# Fitting a two-helix minibinder to an ASCH domain

An arginine projects from a helix of the target, an ASCH domain-containing protein, offering both a charged tip and a long stem to pack against. Nearby, a loop presents two phenylalanines and exposed backbone. A 63-residue minibinder spans both features with two helices.

Target sequence: MKAISIKQPWAWLIVNGHKDIENRSWRTKYRGQVFVHASQGVKLSDYESAHALACRLGIKLPHRSEFETGGIVGITTITDCVEQSESPWFFGEKGFVLADSRPLPFVQMKGRLSFFETGMEPGE

Starting binder: DQKEYELKLQIKFFIKQSKKLIKRLFSGKASKKQKINIIKQLIKLISMLIDALKEYKEYIKKQ

All structures and binding effects here are model predictions, so experiments might show something different. Each candidate is compared with the working design, the best binder so far. Substituted residues belong to the binder, and their contact partners to the target.

## Lys44Arg

Q: Lys44, on binder helix 2, hydrogen-bonds to the target backbone at Ser85, Ser87 and Phe90. What does arginine do here?

A: It ranks about the same, so lysine stays. Arginine keeps the Phe90 bond and trades the others for packing against Pro88, apparently an even exchange.

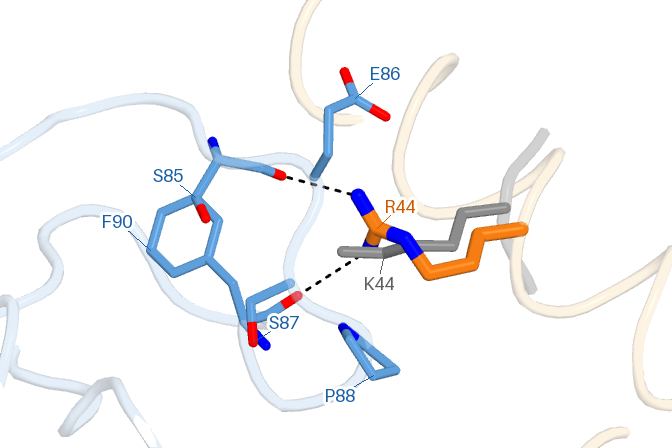
Lys44Arg near target Ser85, Pro88 and Phe90, with the old side chain gray, the new one orange and target residues blue. The close-ups each come from a single predicted structure, whose polar contacts are dashed; the text goes by what most predictions agree on, which may be fewer bonds.

## Met48Phe

Q: Met48, on helix 2, rests against target Leu53 and Arg56, the projecting arginine. How does an aromatic ring compare?

A: Computed binding is essentially unchanged, and methionine stays. The ring touches Arg56, Leu57 and Pro88 but leaves Leu53, while binder Lys44 loses its Ser85 bond. Gains and losses may cancel.

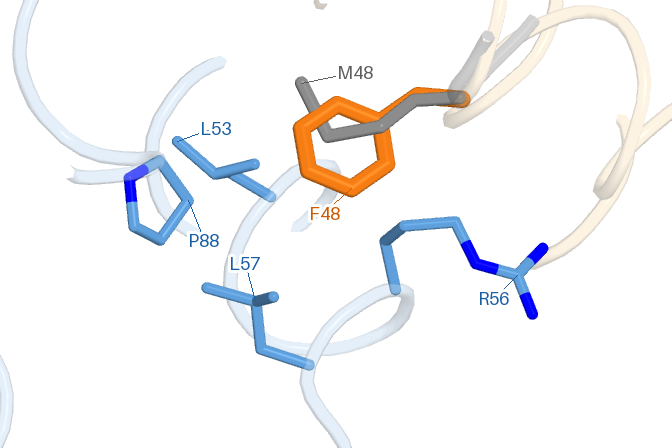
Met48Phe among target Leu53, Arg56, Leu57 and Pro88.

## Gln41Tyr

Q: Gln41, on helix 2, touches target Phe91 and hydrogen-bonds to the Gly92 backbone. What happens with tyrosine?

A: The candidate ranks far worse. Tyrosine contacts Phe90 and Phe91, but the Gly92 bond disappears, and binder Lys40 and Leu45 lose their packing. Its bulk may displace neighboring residues from the loop.

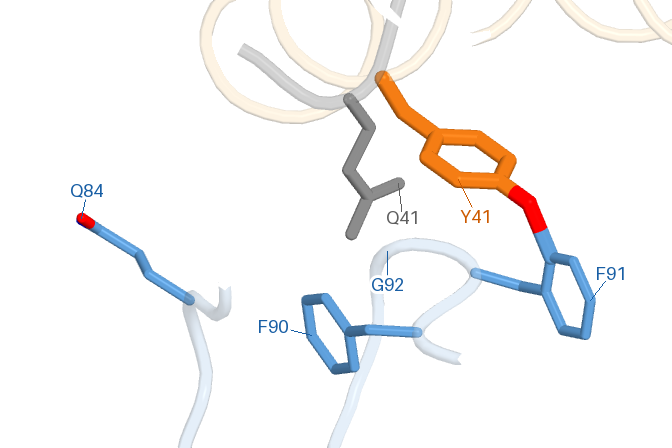
Gln41Tyr beside target Phe90, Phe91 and Gly92.

## Leu9Tyr

Q: Leu9, on helix 1, nestles against target Glu48, His51 and Ala52. How does tyrosine fare here?

A: Computed binding goes down sharply. Tyrosine still touches Glu48 and Ala52 and adds a Glu48 backbone bond, but loses His51. The more compact leucine probably fits this surface better.

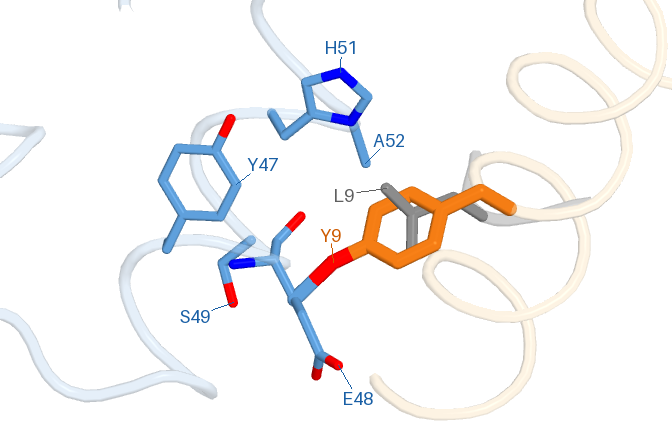
Leu9Tyr against target Glu48, His51 and Ala52.

## Gln10Val + Gln41Asn + Lys44Val

Q: Gln10, on helix 1, touches target Ala52, Cys55 and Arg56 and hydrogen-bonds to that arginine. Binder Gln41 and Lys44 bond to the loop backbone. What if all three get shorter?

A: This version is predicted to bind more weakly. Val10 touches Ala52, Leu53 and Arg56, Asn41 bonds to the Glu83 and Ser85 backbone, and Val44 meets only Glu86. The hydrogen bonds forfeited by the valines may matter, though no substitution is isolated.

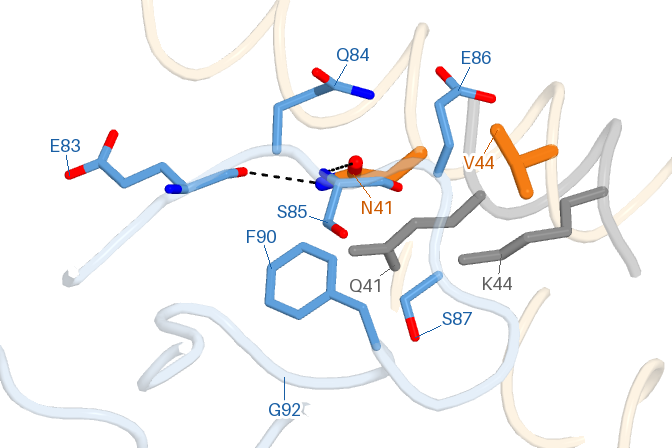
Gln41Asn + Lys44Val along the target loop, including Glu83, Ser85 and Glu86.

## Glu6His + Asn37His + Leu45Asn

Q: Glu6, on helix 1, touches target Cys55. On helix 2, Asn37 bonds to the Glu83 backbone and touches Gln84, while Leu45 meets Phe91. What follows from replacing them together?

A: The design ranks far worse. His6 adds contact with His51, but His37 loses the backbone bond and Asn45 has no lasting partner. A looser hold on the loop is a plausible cause.

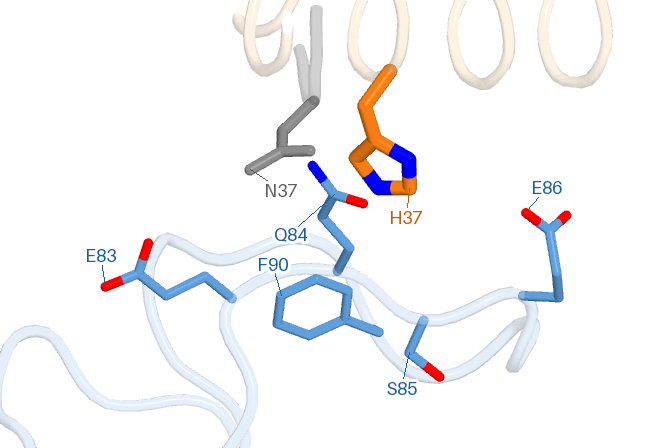
Asn37His near target Glu83 and Gln84.

## Gln10Lys

Q: Gln10 lies against target Ala52 and Cys55 and bonds to Arg56. What does a positive charge do here?

A: Computed binding goes down steeply, and the binder has no reliable placement. Lysine cannot accept a hydrogen bond from arginine and may repel it instead.

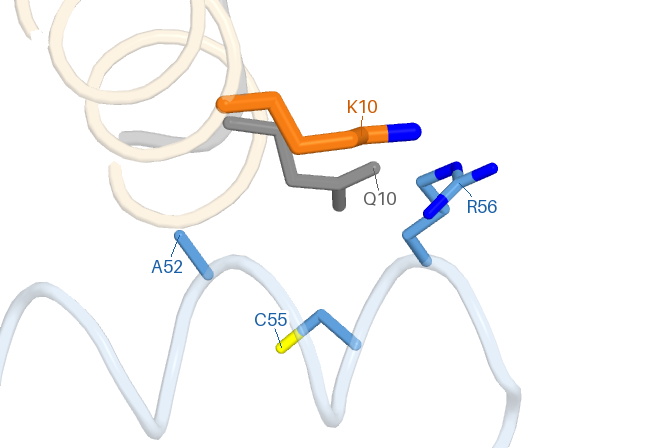
Gln10Lys with target Ala52, Cys55 and Arg56.

## Gln41Ile

Q: Gln41 contacts target Phe91 and the Gly92 backbone. How does a branched hydrocarbon compare?

A: It is predicted to bind more tightly, and Gln41Ile enters the working design. Isoleucine gives up the hydrogen bond and packs against Phe90 and Phe91. Tyrosine reached the same pair, but isoleucine preserves neighboring contacts, suggesting that this patch suits a compact hydrophobic group.

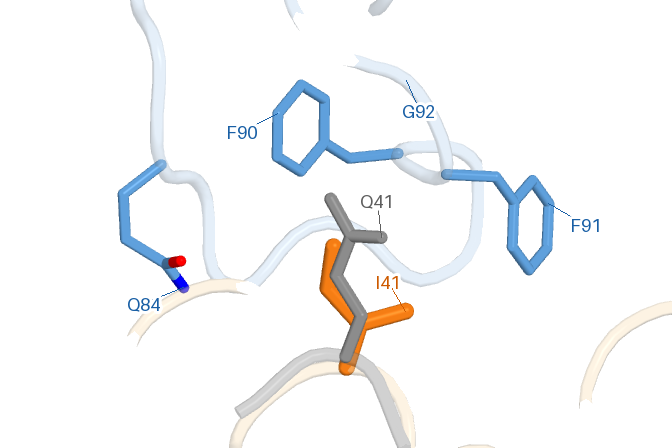
Gln41Ile beside target Phe90, Phe91 and Gly92.

## Phe14Trp

Q: Phe14, on helix 1, leans on target Leu53 and Arg56. What about a larger ring?

A: The substitution is predicted to destabilize the complex. Tryptophan keeps only Leu53, and binder Leu9, Gln10 and Phe13 lose some packing on the target helix. Binder Arg24 gains a salt bridge to Glu93, seemingly too little to compensate.

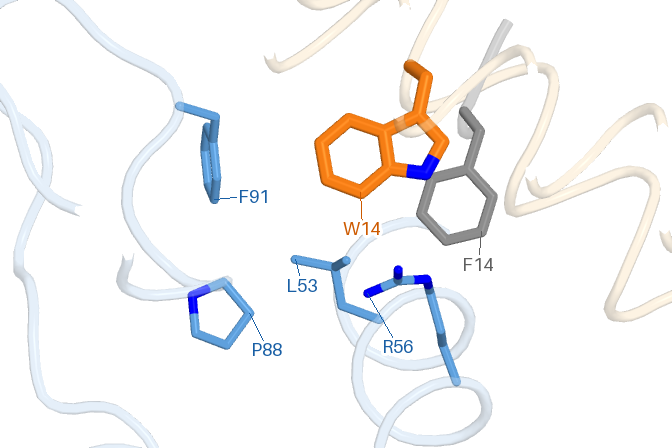
Phe14Trp near target Leu53 and Arg56.

## Phe13Trp + Leu45Trp + Glu55Trp

Q: Phe13, on helix 1, touches target Ser49, Ala52, Leu53 and Phe91. On helix 2, Leu45 meets Phe91 and Glu55 forms a salt bridge with Arg56. What if each becomes tryptophan?

A: The candidate ranks far worse, with no dependable bound arrangement. Crowding and removal of the negative charge are possible causes, but there are no contacts to check.

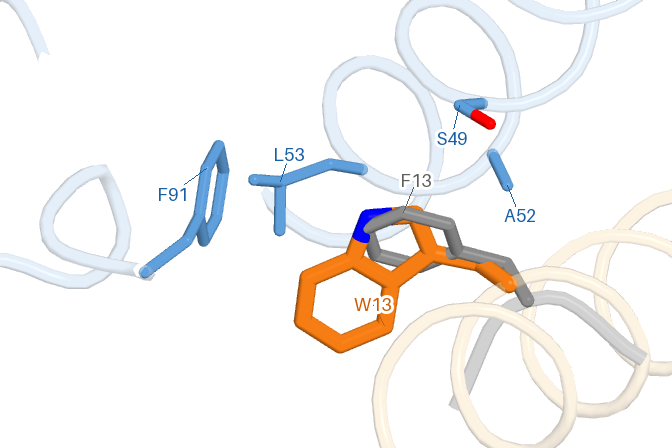
Phe13Trp with target Ser49, Ala52, Leu53 and Phe91.

## Gln10Thr

Q: Gln10 spans target Ala52, Cys55 and Arg56. How does a shorter polar residue perform?

A: Computed binding goes down a long way. Threonine touches only Arg56, without the hydrogen bond. Polarity alone seems insufficient without glutamine's reach.

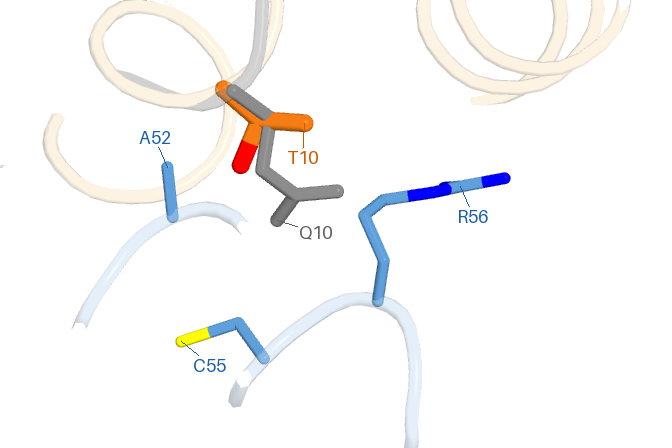
Gln10Thr beside target Ala52, Cys55 and Arg56.

## Arg24Val

Q: In the working design, Arg24 on helix 1 hydrogen-bonds to the target's Phe91 backbone. What does valine change?

A: The binder is predicted to bind much more weakly. Valine makes no persistent contact, binder Asn37 loses its Glu83 bond, and Ile41 leaves Phe90. The long arginine may help align the binder with the loop.

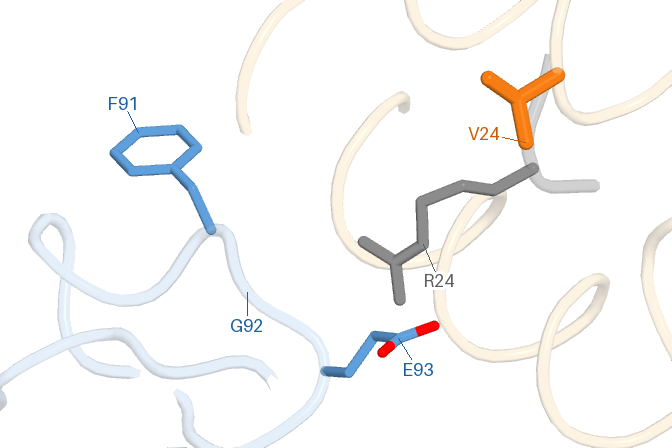
Arg24Val near target Phe91, Gly92 and Glu93.

## Tyr5Arg + Phe13Trp + Leu45His

Q: Tyr5, on helix 1, grazes target Glu48 and His51. Binder Phe13 bridges the target helix and Phe91, which Leu45 also touches. How does this combination rank?

A: Far worse. Arg5 finds no stable partner, Trp13 bonds to Ser49 but leaves Phe91, and His45 only brushes Phe91. Binder Glu6 and Leu9 also lose packing, so the cost may be spread across the interface.

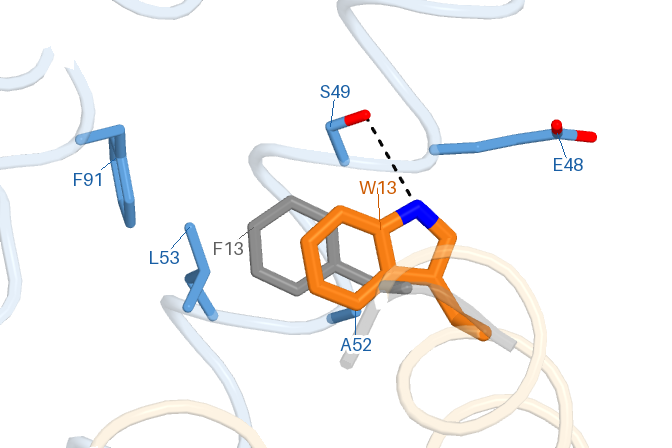
Phe13Trp among target Ser49, Ala52, Leu53 and Phe91.

## Lys44Arg alongside Ile41

Q: With Ile41 in the binder, Lys44 bonds to the target's Ser87 backbone and touches Pro88. What does arginine do in this setting?

A: Computed binding goes up, and Lys44Arg is carried forward. Arginine keeps Pro88 and bonds to the backbone of Ser85, Ser87 and Phe90. The same substitution was neutral earlier, so Ile41 may position the binder to suit arginine's broad hydrogen-bonding tip.

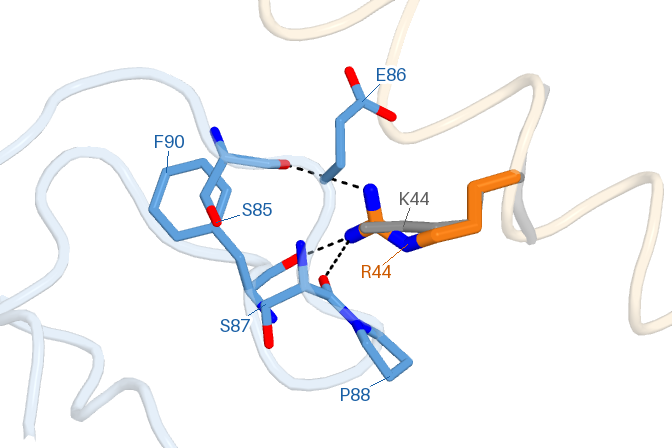
Lys44Arg beside target Ser85, Ser87, Pro88 and Phe90.

## Asn37Asp + Ala52Tyr + Glu55Asp

Q: Asn37 bonds to the target's Glu83 backbone. The binder's own Ala52, on helix 2, skims target Arg56, which pairs with Glu55. What comes of changing all three?

A: The set is predicted to destabilize the complex greatly. Tyr52 bonds to Arg56 and Asp55 keeps the salt bridge, but binder Gln10 loses its Arg56 bond. Asp37 also puts a negative charge near Glu83. Repulsion and competition for the arginine could both contribute.

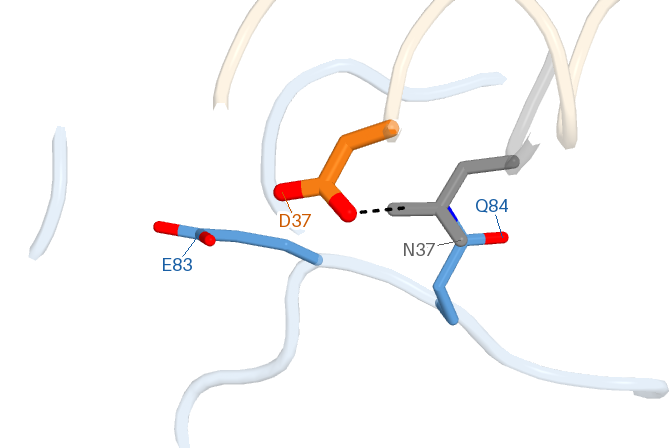
Asn37Asp next to target Glu83 and Gln84.

## Leu21Gln + Met48Phe + Glu55Asp

Q: Leu21, on helix 1, lightly contacts target Phe91, while Met48 and Glu55 engage Arg56. How do these replacements fare together?

A: The candidate ranks better, and all three join the working design. Gln21 bonds to the Phe91 backbone, Phe48 packs against Arg56, Leu57 and Pro88, and Asp55 retains the salt bridge. Binder Glu6 also gains a bond to His51. Added bonds and broader packing may both help, but the credit cannot be divided.

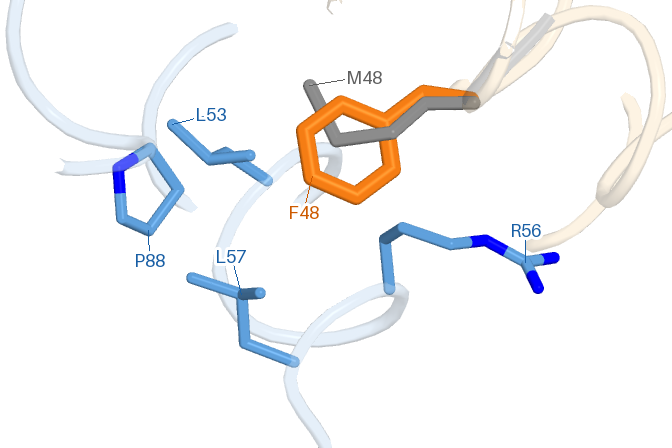
Met48Phe among target Leu53, Arg56, Leu57 and Pro88.

## Glu6Ala + Phe14Tyr + Asp51Trp

Q: Glu6 contacts target His51 and Cys55, Phe14 touches Leu53 and Arg56, and Asp51 on helix 2 just reaches Arg56. What is the effect of this trio?

A: Computed binding goes down markedly. Trp51 rests against Arg56, but Ala6 loses His51 and Tyr14 loses Leu53. Bonds from binder Gln10 to Arg56 and Arg44 to Ser85 also vanish. These losses probably outweigh the new packing.

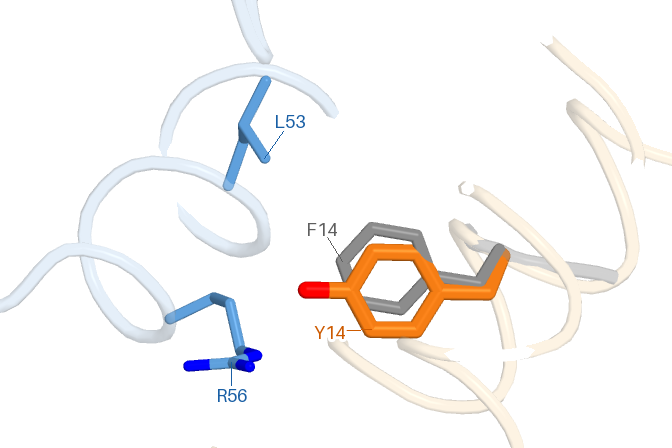
Phe14Tyr beside target Leu53 and Arg56.

## Phe13Tyr + Phe14Glu + Arg24His

Q: Phe13 and Phe14 cover the target helix around Leu53, while Arg24 bonds to the Phe91 backbone and touches Glu93. What happens when all three change?

A: The result ranks far worse and cannot be placed on the target with confidence. A more polar hydrophobic patch and a shorter reach toward the loop may be responsible, though no contacts can confirm this.

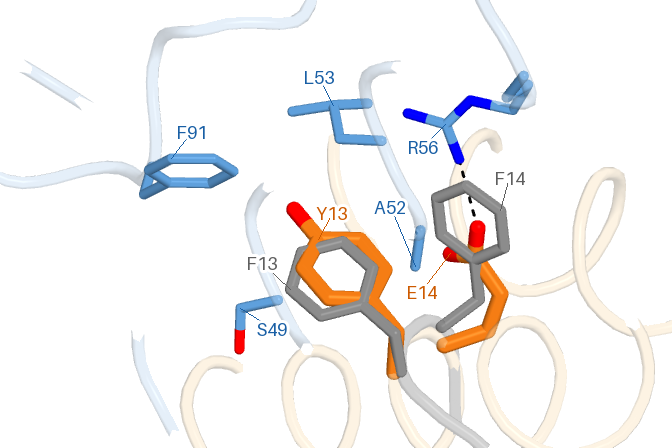
Phe13Tyr + Phe14Glu with target Ser49, Ala52, Leu53 and Arg56.

## Gln41Ile + Lys44Arg + Leu21Gln + Met48Phe + Glu55Asp

The best design overall carries these five substitutions. It ranks far better than the start, and its interface is predicted with confidence.

Final binder: DQKEYELKLQIKFFIKQSKKQIKRLFSGKASKKQKINIIKILIRLISFLIDALKDYKEYIKKQ

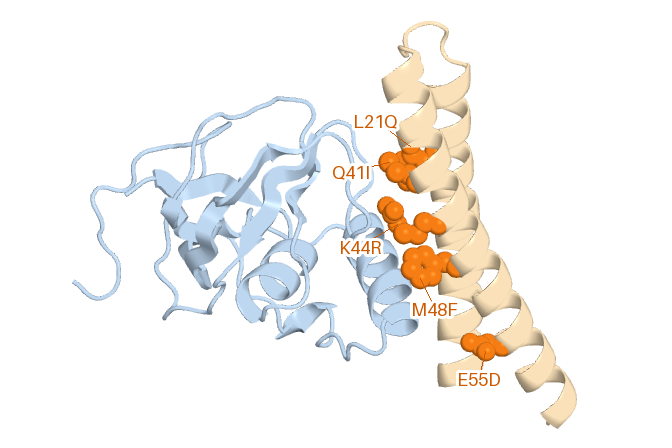
The final complex, with the target pale blue, the binder pale orange and side chains that differ from the start as orange spheres.

## What this target wants

Along the target helix, the predictions favor surrounding Arg56 with complementary binder groups: glutamine at position 10 for a hydrogen bond, phenylalanine at 14 and phenylalanine or methionine at 48 for packing, and an acid at 55 for a salt bridge. Binder Glu6, Leu9 and Phe13 extend the contact along that helix.

At the target loop, they favor compact hydrophobic residues at binder positions 41 and 45, against Phe91 and, for Ile41, Phe90. Around them, binder Gln21, Arg24, Asn37 and Arg44 hydrogen-bond to exposed backbone. Arginine's advantage at 44 appears only once Ile41 is present, so a neutral substitution can deserve another try after a neighbor changes.

The predictions disfavor tyrosine at binder positions 9 and 41, tryptophan at 14, lysine or threonine at 10, and valine at 24. With less certainty, because the evidence comes from combinations, they also argue against tryptophan at 13, polar residues at 45 and an acid at 37, beside target Glu83.